A nanobody against a bacterial helix-turn-helix domain

How do you grip a surface where oily side chains lie among charged and polar ones? Covering the oily groups can pay, but any polar group buried along the way gives up its water and needs a new partner. That is the problem posed by our target, a bacterial helix-turn-helix domain protein. Every structure and every effect on binding here comes from a prediction, not from a laboratory test.

Here is the target: MTTHRKRTNTDVRAEKDALYADLERGALTLGQATRRMRKIIGVSQAEYATQILKIYPRVLMAIENDRGNPTLETLEKVAKPFGLKVAFVREKPETREGEQ

Here is the starting nanobody: QVQLQESGGGLVQAGGSLRLSCAKSGRIFNILSMGWFRQAPGKEREFVAAIDLDDGSANYADSVKGRFTILRDKGMNTAYLQMNSLEPEDTAVYYCAAGLIPFDDPNLATFWGQGTQVTVSS

Here is the predicted structure of the unmutated complex.
Amino acid sequence: MTTHRKRTNTDVRAEKDALYADLERGALTLGQATRRMRKIIGVSQAEYATQILKIYPRVLMAIENDRGNPTLETLEKVAKPFGLKVAFVREKPETREGEQ
Amino acid sequence: QVQLQESGGGLVQAGGSLRLSCAKSGRIFNILSMGWFRQAPGKEREFVAAIDLDDGSANYADSVKGRFTILRDKGMNTAYLQMNSLEPEDTAVYYCAAGLIPFDDPNLATFWGQGTQVTVSS
Repeated sequence: MTTHRKRTNTDVRAEKDALYADLERGALTLGQATRRMRKIIGVSQAEYATQILKIYPRVLMAIENDRGNPTLETLEKVAKPFGLKVAFVREKPETREGEQ
Repeated sequence: QVQLQESGGGLVQAGGSLRLSCAKSGRIFNILSMGWFRQAPGKEREFVAAIDLDDGSANYADSVKGRFTILRDKGMNTAYLQMNSLEPEDTAVYYCAAGLIPFDDPNLATFWGQGTQVTVSS
């Protein structure tokens, strides 16, 4: 048995589009978004951190768990593979109403 | 680490042809696409062409459609850019790129080659 499934550009495109849609609606924390990016690529935390992001694996683990105090530079490294940047967003009033 | 090595650049007269090659080597992640971007002096790096390494489908910038063809080898380690009907405005440094996700702008490419100069004289 393989240790991870083979991926195609079509699968990755669909998962990328879903990630961007969730980001647009404000549905993900930074940690959740970061984990989604890694899962879309299909690599371990250690491999993503050392080979792609060029940060320590413990830093990536902390970010994925919404912990730690990453620098802006570190967050920009996390954003770069998916063509994202770090910016402020306005908090949406409707998220406070608890709609289902 | 993934490394990209370009070759095939040079000087050619308008109307001529060149073929660029890019070989990837090193530790291989789940690379899904390879392609080329180009950068003329004083301009931003722009997309030229990309190919899906799994099914071979290709995507082109409008400015090169019909003149350039991107291909891959069966081993999925090398991409080729056949450039026909070259014009002076095609003069640029051509960068091979590889991506973990599909790309059509430079912000989405993850790995880059060193670049190879293509000069088209009138």

Numbering runs sequentially along each chain, with no antibody scheme, and edits always belong to the binder. At the start, the binder's CDR1 loop sets F29 against target V43, E47 and Q51, and L32 against N9 and V12. In CDR2, D52 hydrogen-bonds to target N9. CDR3 lays L100, I101, P102 and L108 over a largely nonpolar stretch that includes target V12, I41, I52 and F82.

We begin with N30I/L100Q/N107E, which is predicted to impair binding. Binder N30 and N107 lie at the fringe, while L100 rests on target I41 and I52. A polar glutamine may suit those isoleucines poorly, but the variant has no reliable pose to inspect. We keep the starting design.

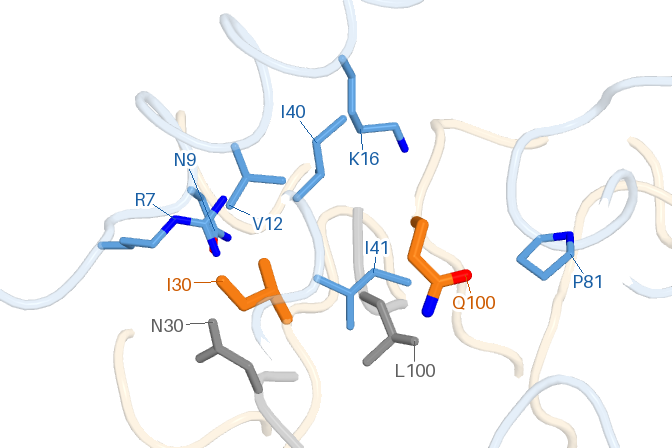
N30I and L100Q near target V12, I40 and I41, with old side chains in gray, new ones in orange and target residues in blue. In every panel, a dashed line is a polar contact in that particular model; the description keeps to bonds found in a majority of the models.

Next is D52E, in CDR2, and computed binding goes up sharply. The aspartate hydrogen-bonds to target N9. Glutamate keeps that bond and adds a salt bridge to target R13, presumably because its extra methylene brings the charge within reach. This becomes the running best.

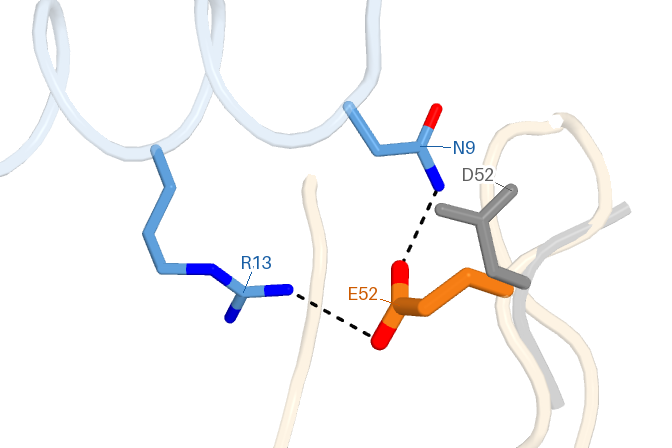
D52E with target N9 and R13.

E52D/I101G/L108R underperforms badly in silico and yields no trustworthy pose. It shortens the acid again, removes the side chain lying on target V12 and F82, and puts a charge where leucine meets F82. Any of these could be costly.

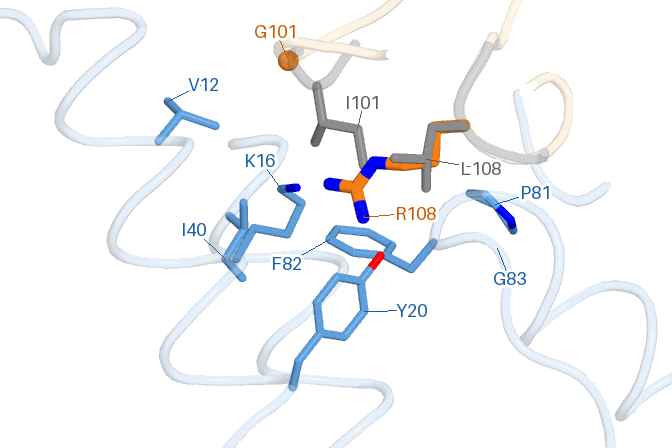
I101G and L108R near target V12, K16 and F82, with the variant laid onto the earlier pose.

With D54R/L100M/L108I, predicted binding is greatly reduced. Binder D54 hydrogen-bonds to the backbone of target N9, whereas arginine finds no lasting partner, perhaps repelled by target R13. Methionine still covers I41 and I52, but I108 only grazes F82. The binder shifts, and its R27 loses a salt bridge to target E47.

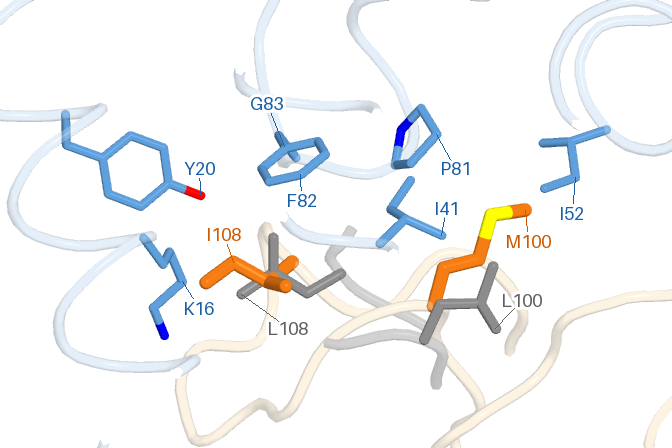
L108I and L100M among target I41, I52, P81 and F82.

F29A/D54Y/N107G is predicted to impair binding severely. The edits take away the ring on target V43 and Q51, the acid beside N9 and a peripheral amide near K80. No dependable pose emerges, so we cannot say which matters most.

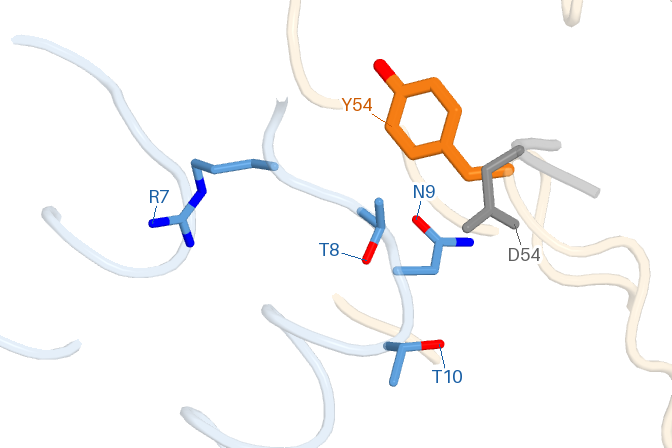
D54Y beside target R7, T8, N9 and T10.

Now L108Q, on its own: computed binding goes down steeply. Leucine leans on target F82, while glutamine hydrogen-bonds to K16 and Y20 instead, and the bridge from binder R27 to target E47 disappears. In this pose, the new hydrogen bonds apparently fail to repay what is lost. The running best still carries only D52E.

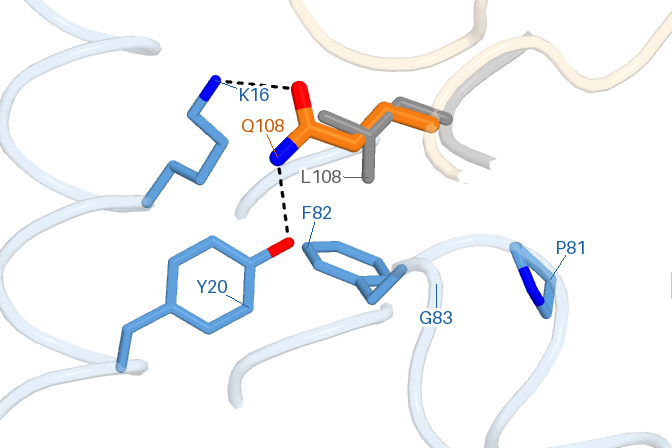
L108Q with target K16, Y20 and F82.

For L100E/I101D/P102L, predicted binding is far weaker, with no credible pose. These CDR3 positions cover target I41 and I52, V12 and F82, and N9 through R13, respectively. Burying carboxylates against nonpolar groups is probably expensive, and replacing proline may also loosen the loop.

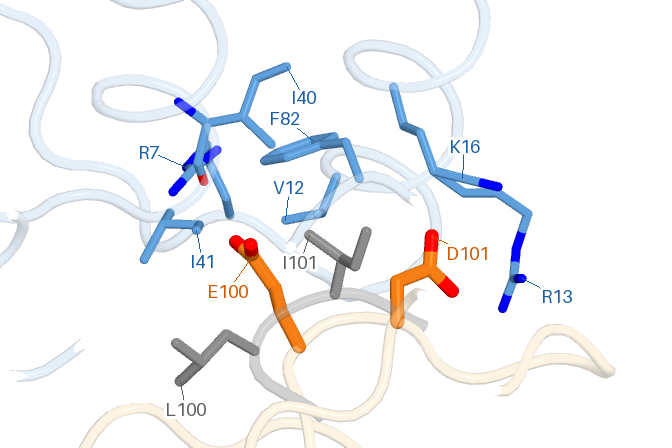
I101D and L100E near target V12, I41 and F82, with the variant laid onto the earlier pose.

S33R/I101G/L108F underperforms by a wide margin in silico. Glycine gives up the isoleucine's hold on target V12 and F82. Neither R33, replacing a serine at the edge of target N9, nor F108, replacing the leucine on F82, finds a stable contact. The pose moves, and binder L32 loses its backbone bond to N9.

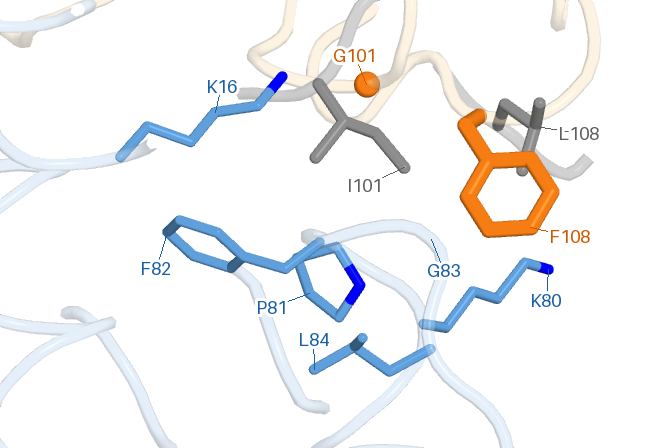
I101G and L108F near target K16, P81 and F82, with the old binder laid onto the new pose.

With L53Y/P102Y/N107E, computed binding drops a long way. Binder Y53 engages target N9, V12 and K16, much more than leucine does, and E107 pairs with K80. But Y102 holds none of proline's contacts with N9, V12 and R13, and the binder settles differently. Attractive new contacts need not add up to a better interface.

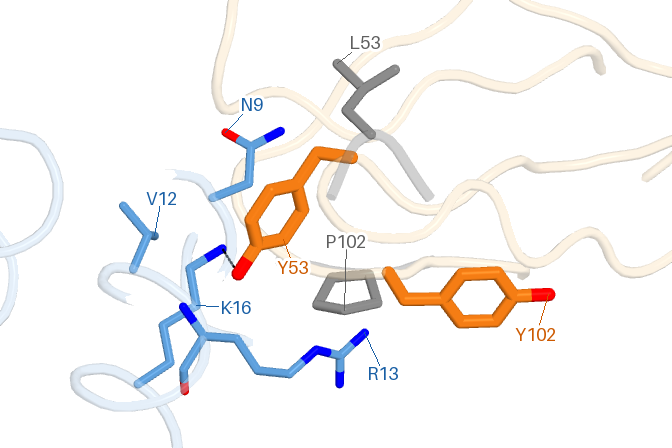
L53Y and P102Y near target N9, V12, R13 and K16, with the old binder laid onto the new pose.

R27K/L32M/I101F is predicted to impair binding heavily. Lysine keeps the salt bridge to target E47, methionine keeps the contacts with N9 and V12, and phenylalanine still covers V12 and F82 while reaching K16. The contacts do not explain this loss.

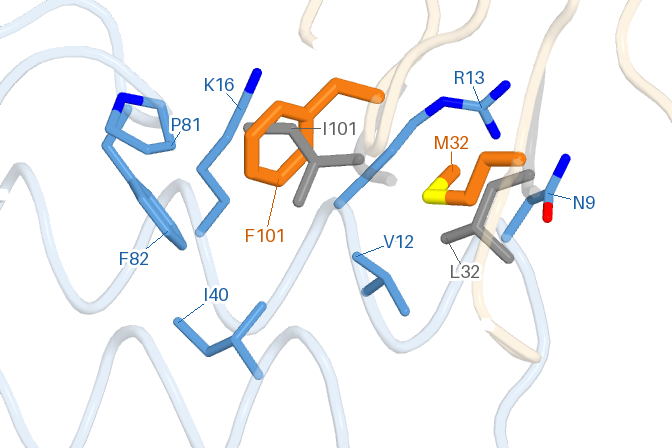
I101F and L32M with target N9, V12, K16 and F82.

After N107D, predicted binding is essentially unchanged. Amide and acid alike only brush target K80 and G83, and no salt bridge forms. We do not carry the edit forward.

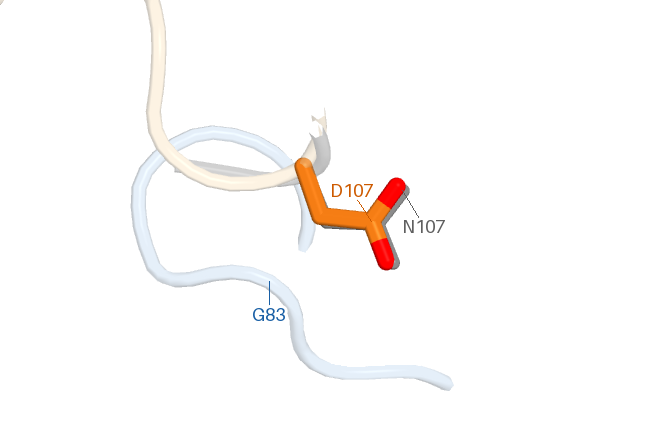
N107D near target G83.

L100V/I101N/L108Q outperforms the running best in silico. The binder takes a new pose. Position 100 leaves target I41 and I52 for K16 and F82, bonding to K16 through its backbone. Position 101, formerly on V12 and F82, now hydrogen-bonds to K16, Y20 and the backbone of F82, a good use of an amide that both donates and accepts. Binder N30 gains target V12 and the backbone of I40.

Notice that Q108, so costly alone, leaves F82 and has no persistent contact here. The rearrangement seems to make its old job dispensable, though no edit can be credited separately. All three join the running best.

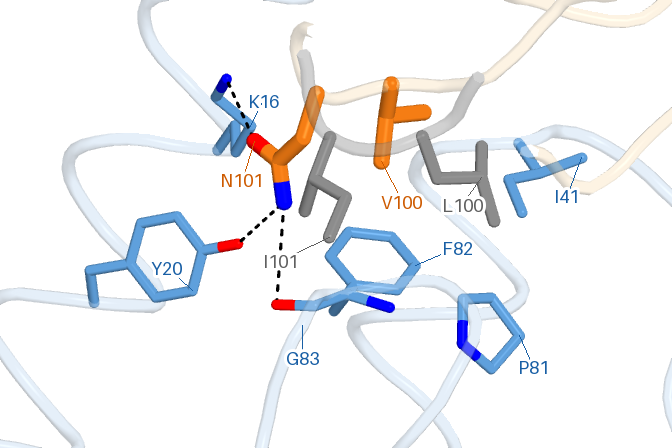
I101N and L100V with target K16, Y20 and F82, with the old binder laid onto the new pose.

I28T/N107D/T110L is predicted to improve binding. Position 28 stays at the margin, by target G42. Threonine 110 rests on target P81, and leucine extends that contact to I41 and I52, the patch that position 100 has vacated. D107 now forms a salt bridge with target K80, which it does not manage in the earlier pose. Both changes plausibly help, and we carry all three edits forward.

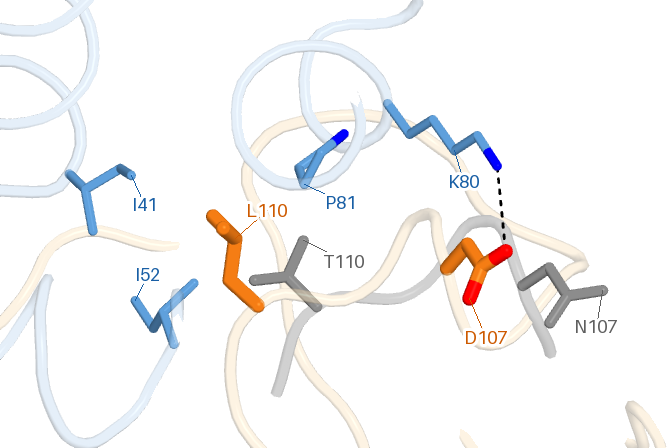
T110L and N107D with target I41, I52, K80 and P81.

With L53F/N101V/L110K, predicted binding is drastically reduced, and no convincing pose remains. Position 53 is peripheral, near target N9. Valine cannot make the asparagine's side-chain hydrogen bonds, and lysine brings a charge to the position covering target I41 and I52. Either could account for the loss.

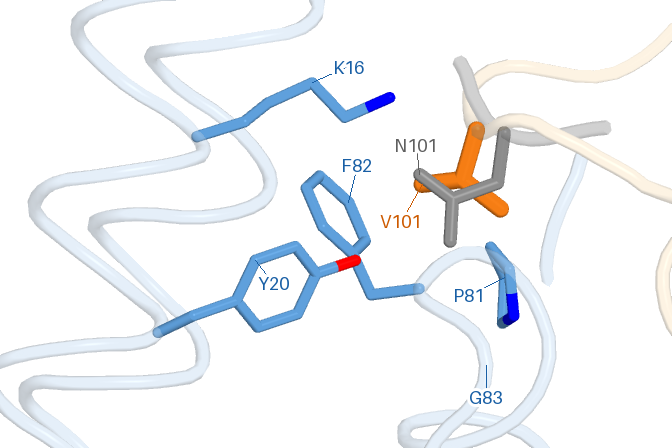
N101V near target K16, Y20 and F82.

T28V/L53M/L110Q sends computed binding far down. Position 28 loses its faint touch on target G42, and M53 gains a backbone bond to N9. Glutamine 110 keeps P81 but lets go of I41 and I52, and binder D107 loses its bridge to K80. This again suggests that the isoleucine patch prefers a nonpolar partner.

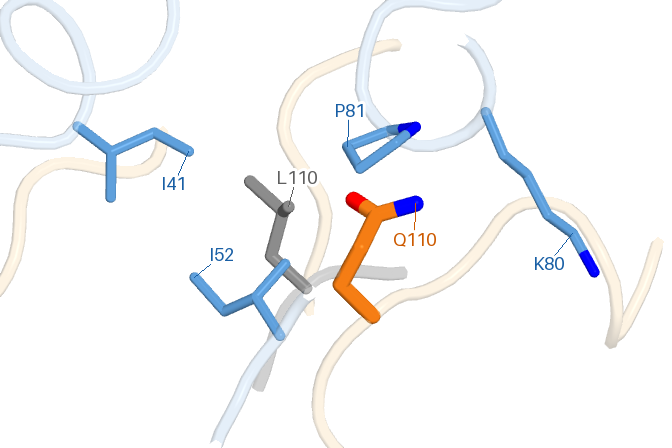
L110Q with target I41, I52, K80 and P81.

F29Y/N101L/F111Y underperforms markedly in silico. Leucine 101 still touches target F82 but forfeits the hydrogen bonds to K16, Y20 and the F82 backbone. Binder F111 covers target I41, V43 and I52, whereas tyrosine retains only I52. Position 29 moves from beside target I41 toward R7, T8 and V12, and binder N30 loses its bond to I40.

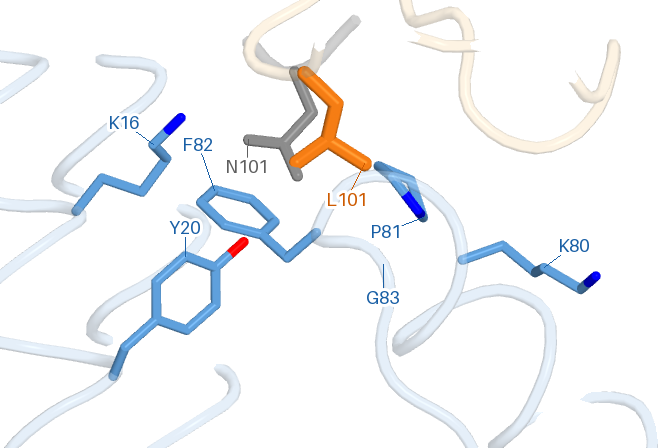
N101L with target K16, Y20 and F82.

Now F29Y alone, and predicted binding is about the same. Either ring merely skims target I41, G42 and V43. The previous trial's loss therefore probably comes from N101L, F111Y or the combination. The running best stays as it is.

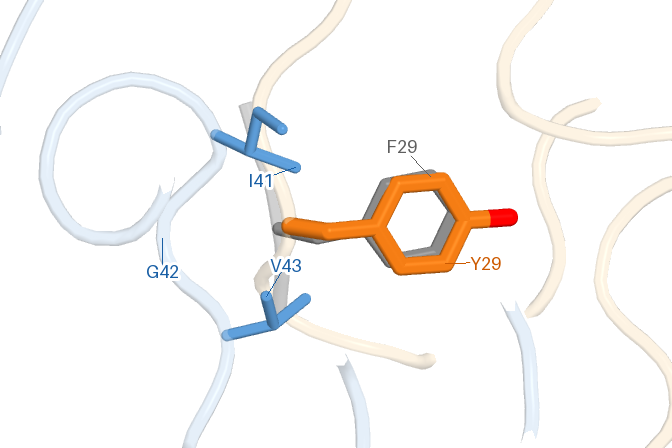
F29Y beside target I41, G42 and V43.

The best design overall carries I28T/D52E/L100V/I101N/N107D/L108Q/T110L. It far outperforms the start in silico, and its interface is predicted with confidence.

Here is its sequence: QVQLQESGGGLVQAGGSLRLSCAKSGRTFNILSMGWFRQAPGKEREFVAAIELDDGSANYADSVKGRFTILRDKGMNTAYLQMNSLEPEDTAVYYCAAGVNPFDDPDQALFWGQGTQVTVSS

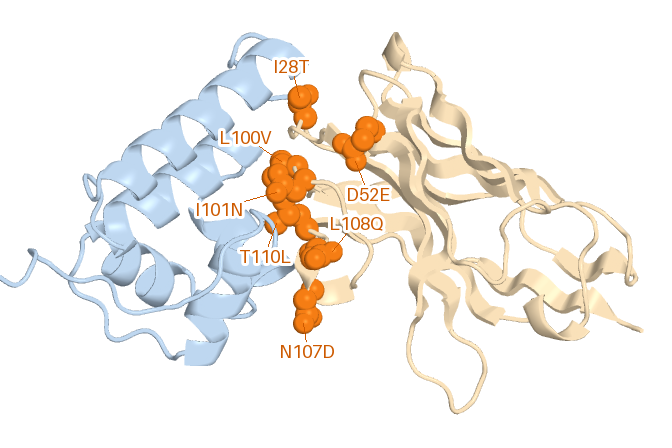
The whole final complex, with the target in pale blue, the binder in pale orange and the side chains that differ from the start as orange spheres.

So what does this target want? The predictions favor nonpolar cover for its I41, V43, I52 and P81, supplied by binder L110 and F111. Beside that patch, they favor a small hydrogen-bonding amide, binder N101, to meet target K16, Y20 and the F82 backbone, with V100 against K16 and F82. In CDR1, binder N30 bonds to the backbone at target I40 and I41, while L32 covers N9 and V12.

Around these, the predictions favor complementary charges: binder R27 for target E47, D107 for K80, and a CDR2 acid for N9 and R13. E52 fills that role in the earlier pose, and D54 fills it in the final one.

In the final pose, they argue against polar or charged side chains at binder position 110 and purely aliphatic ones at 101, although both inferences rest on combined edits. They show no benefit from adding a hydroxyl at the peripheral position 29. Above all, the favored side chain depends on the pose, so an edit judged in one arrangement needs judging again when the binder moves.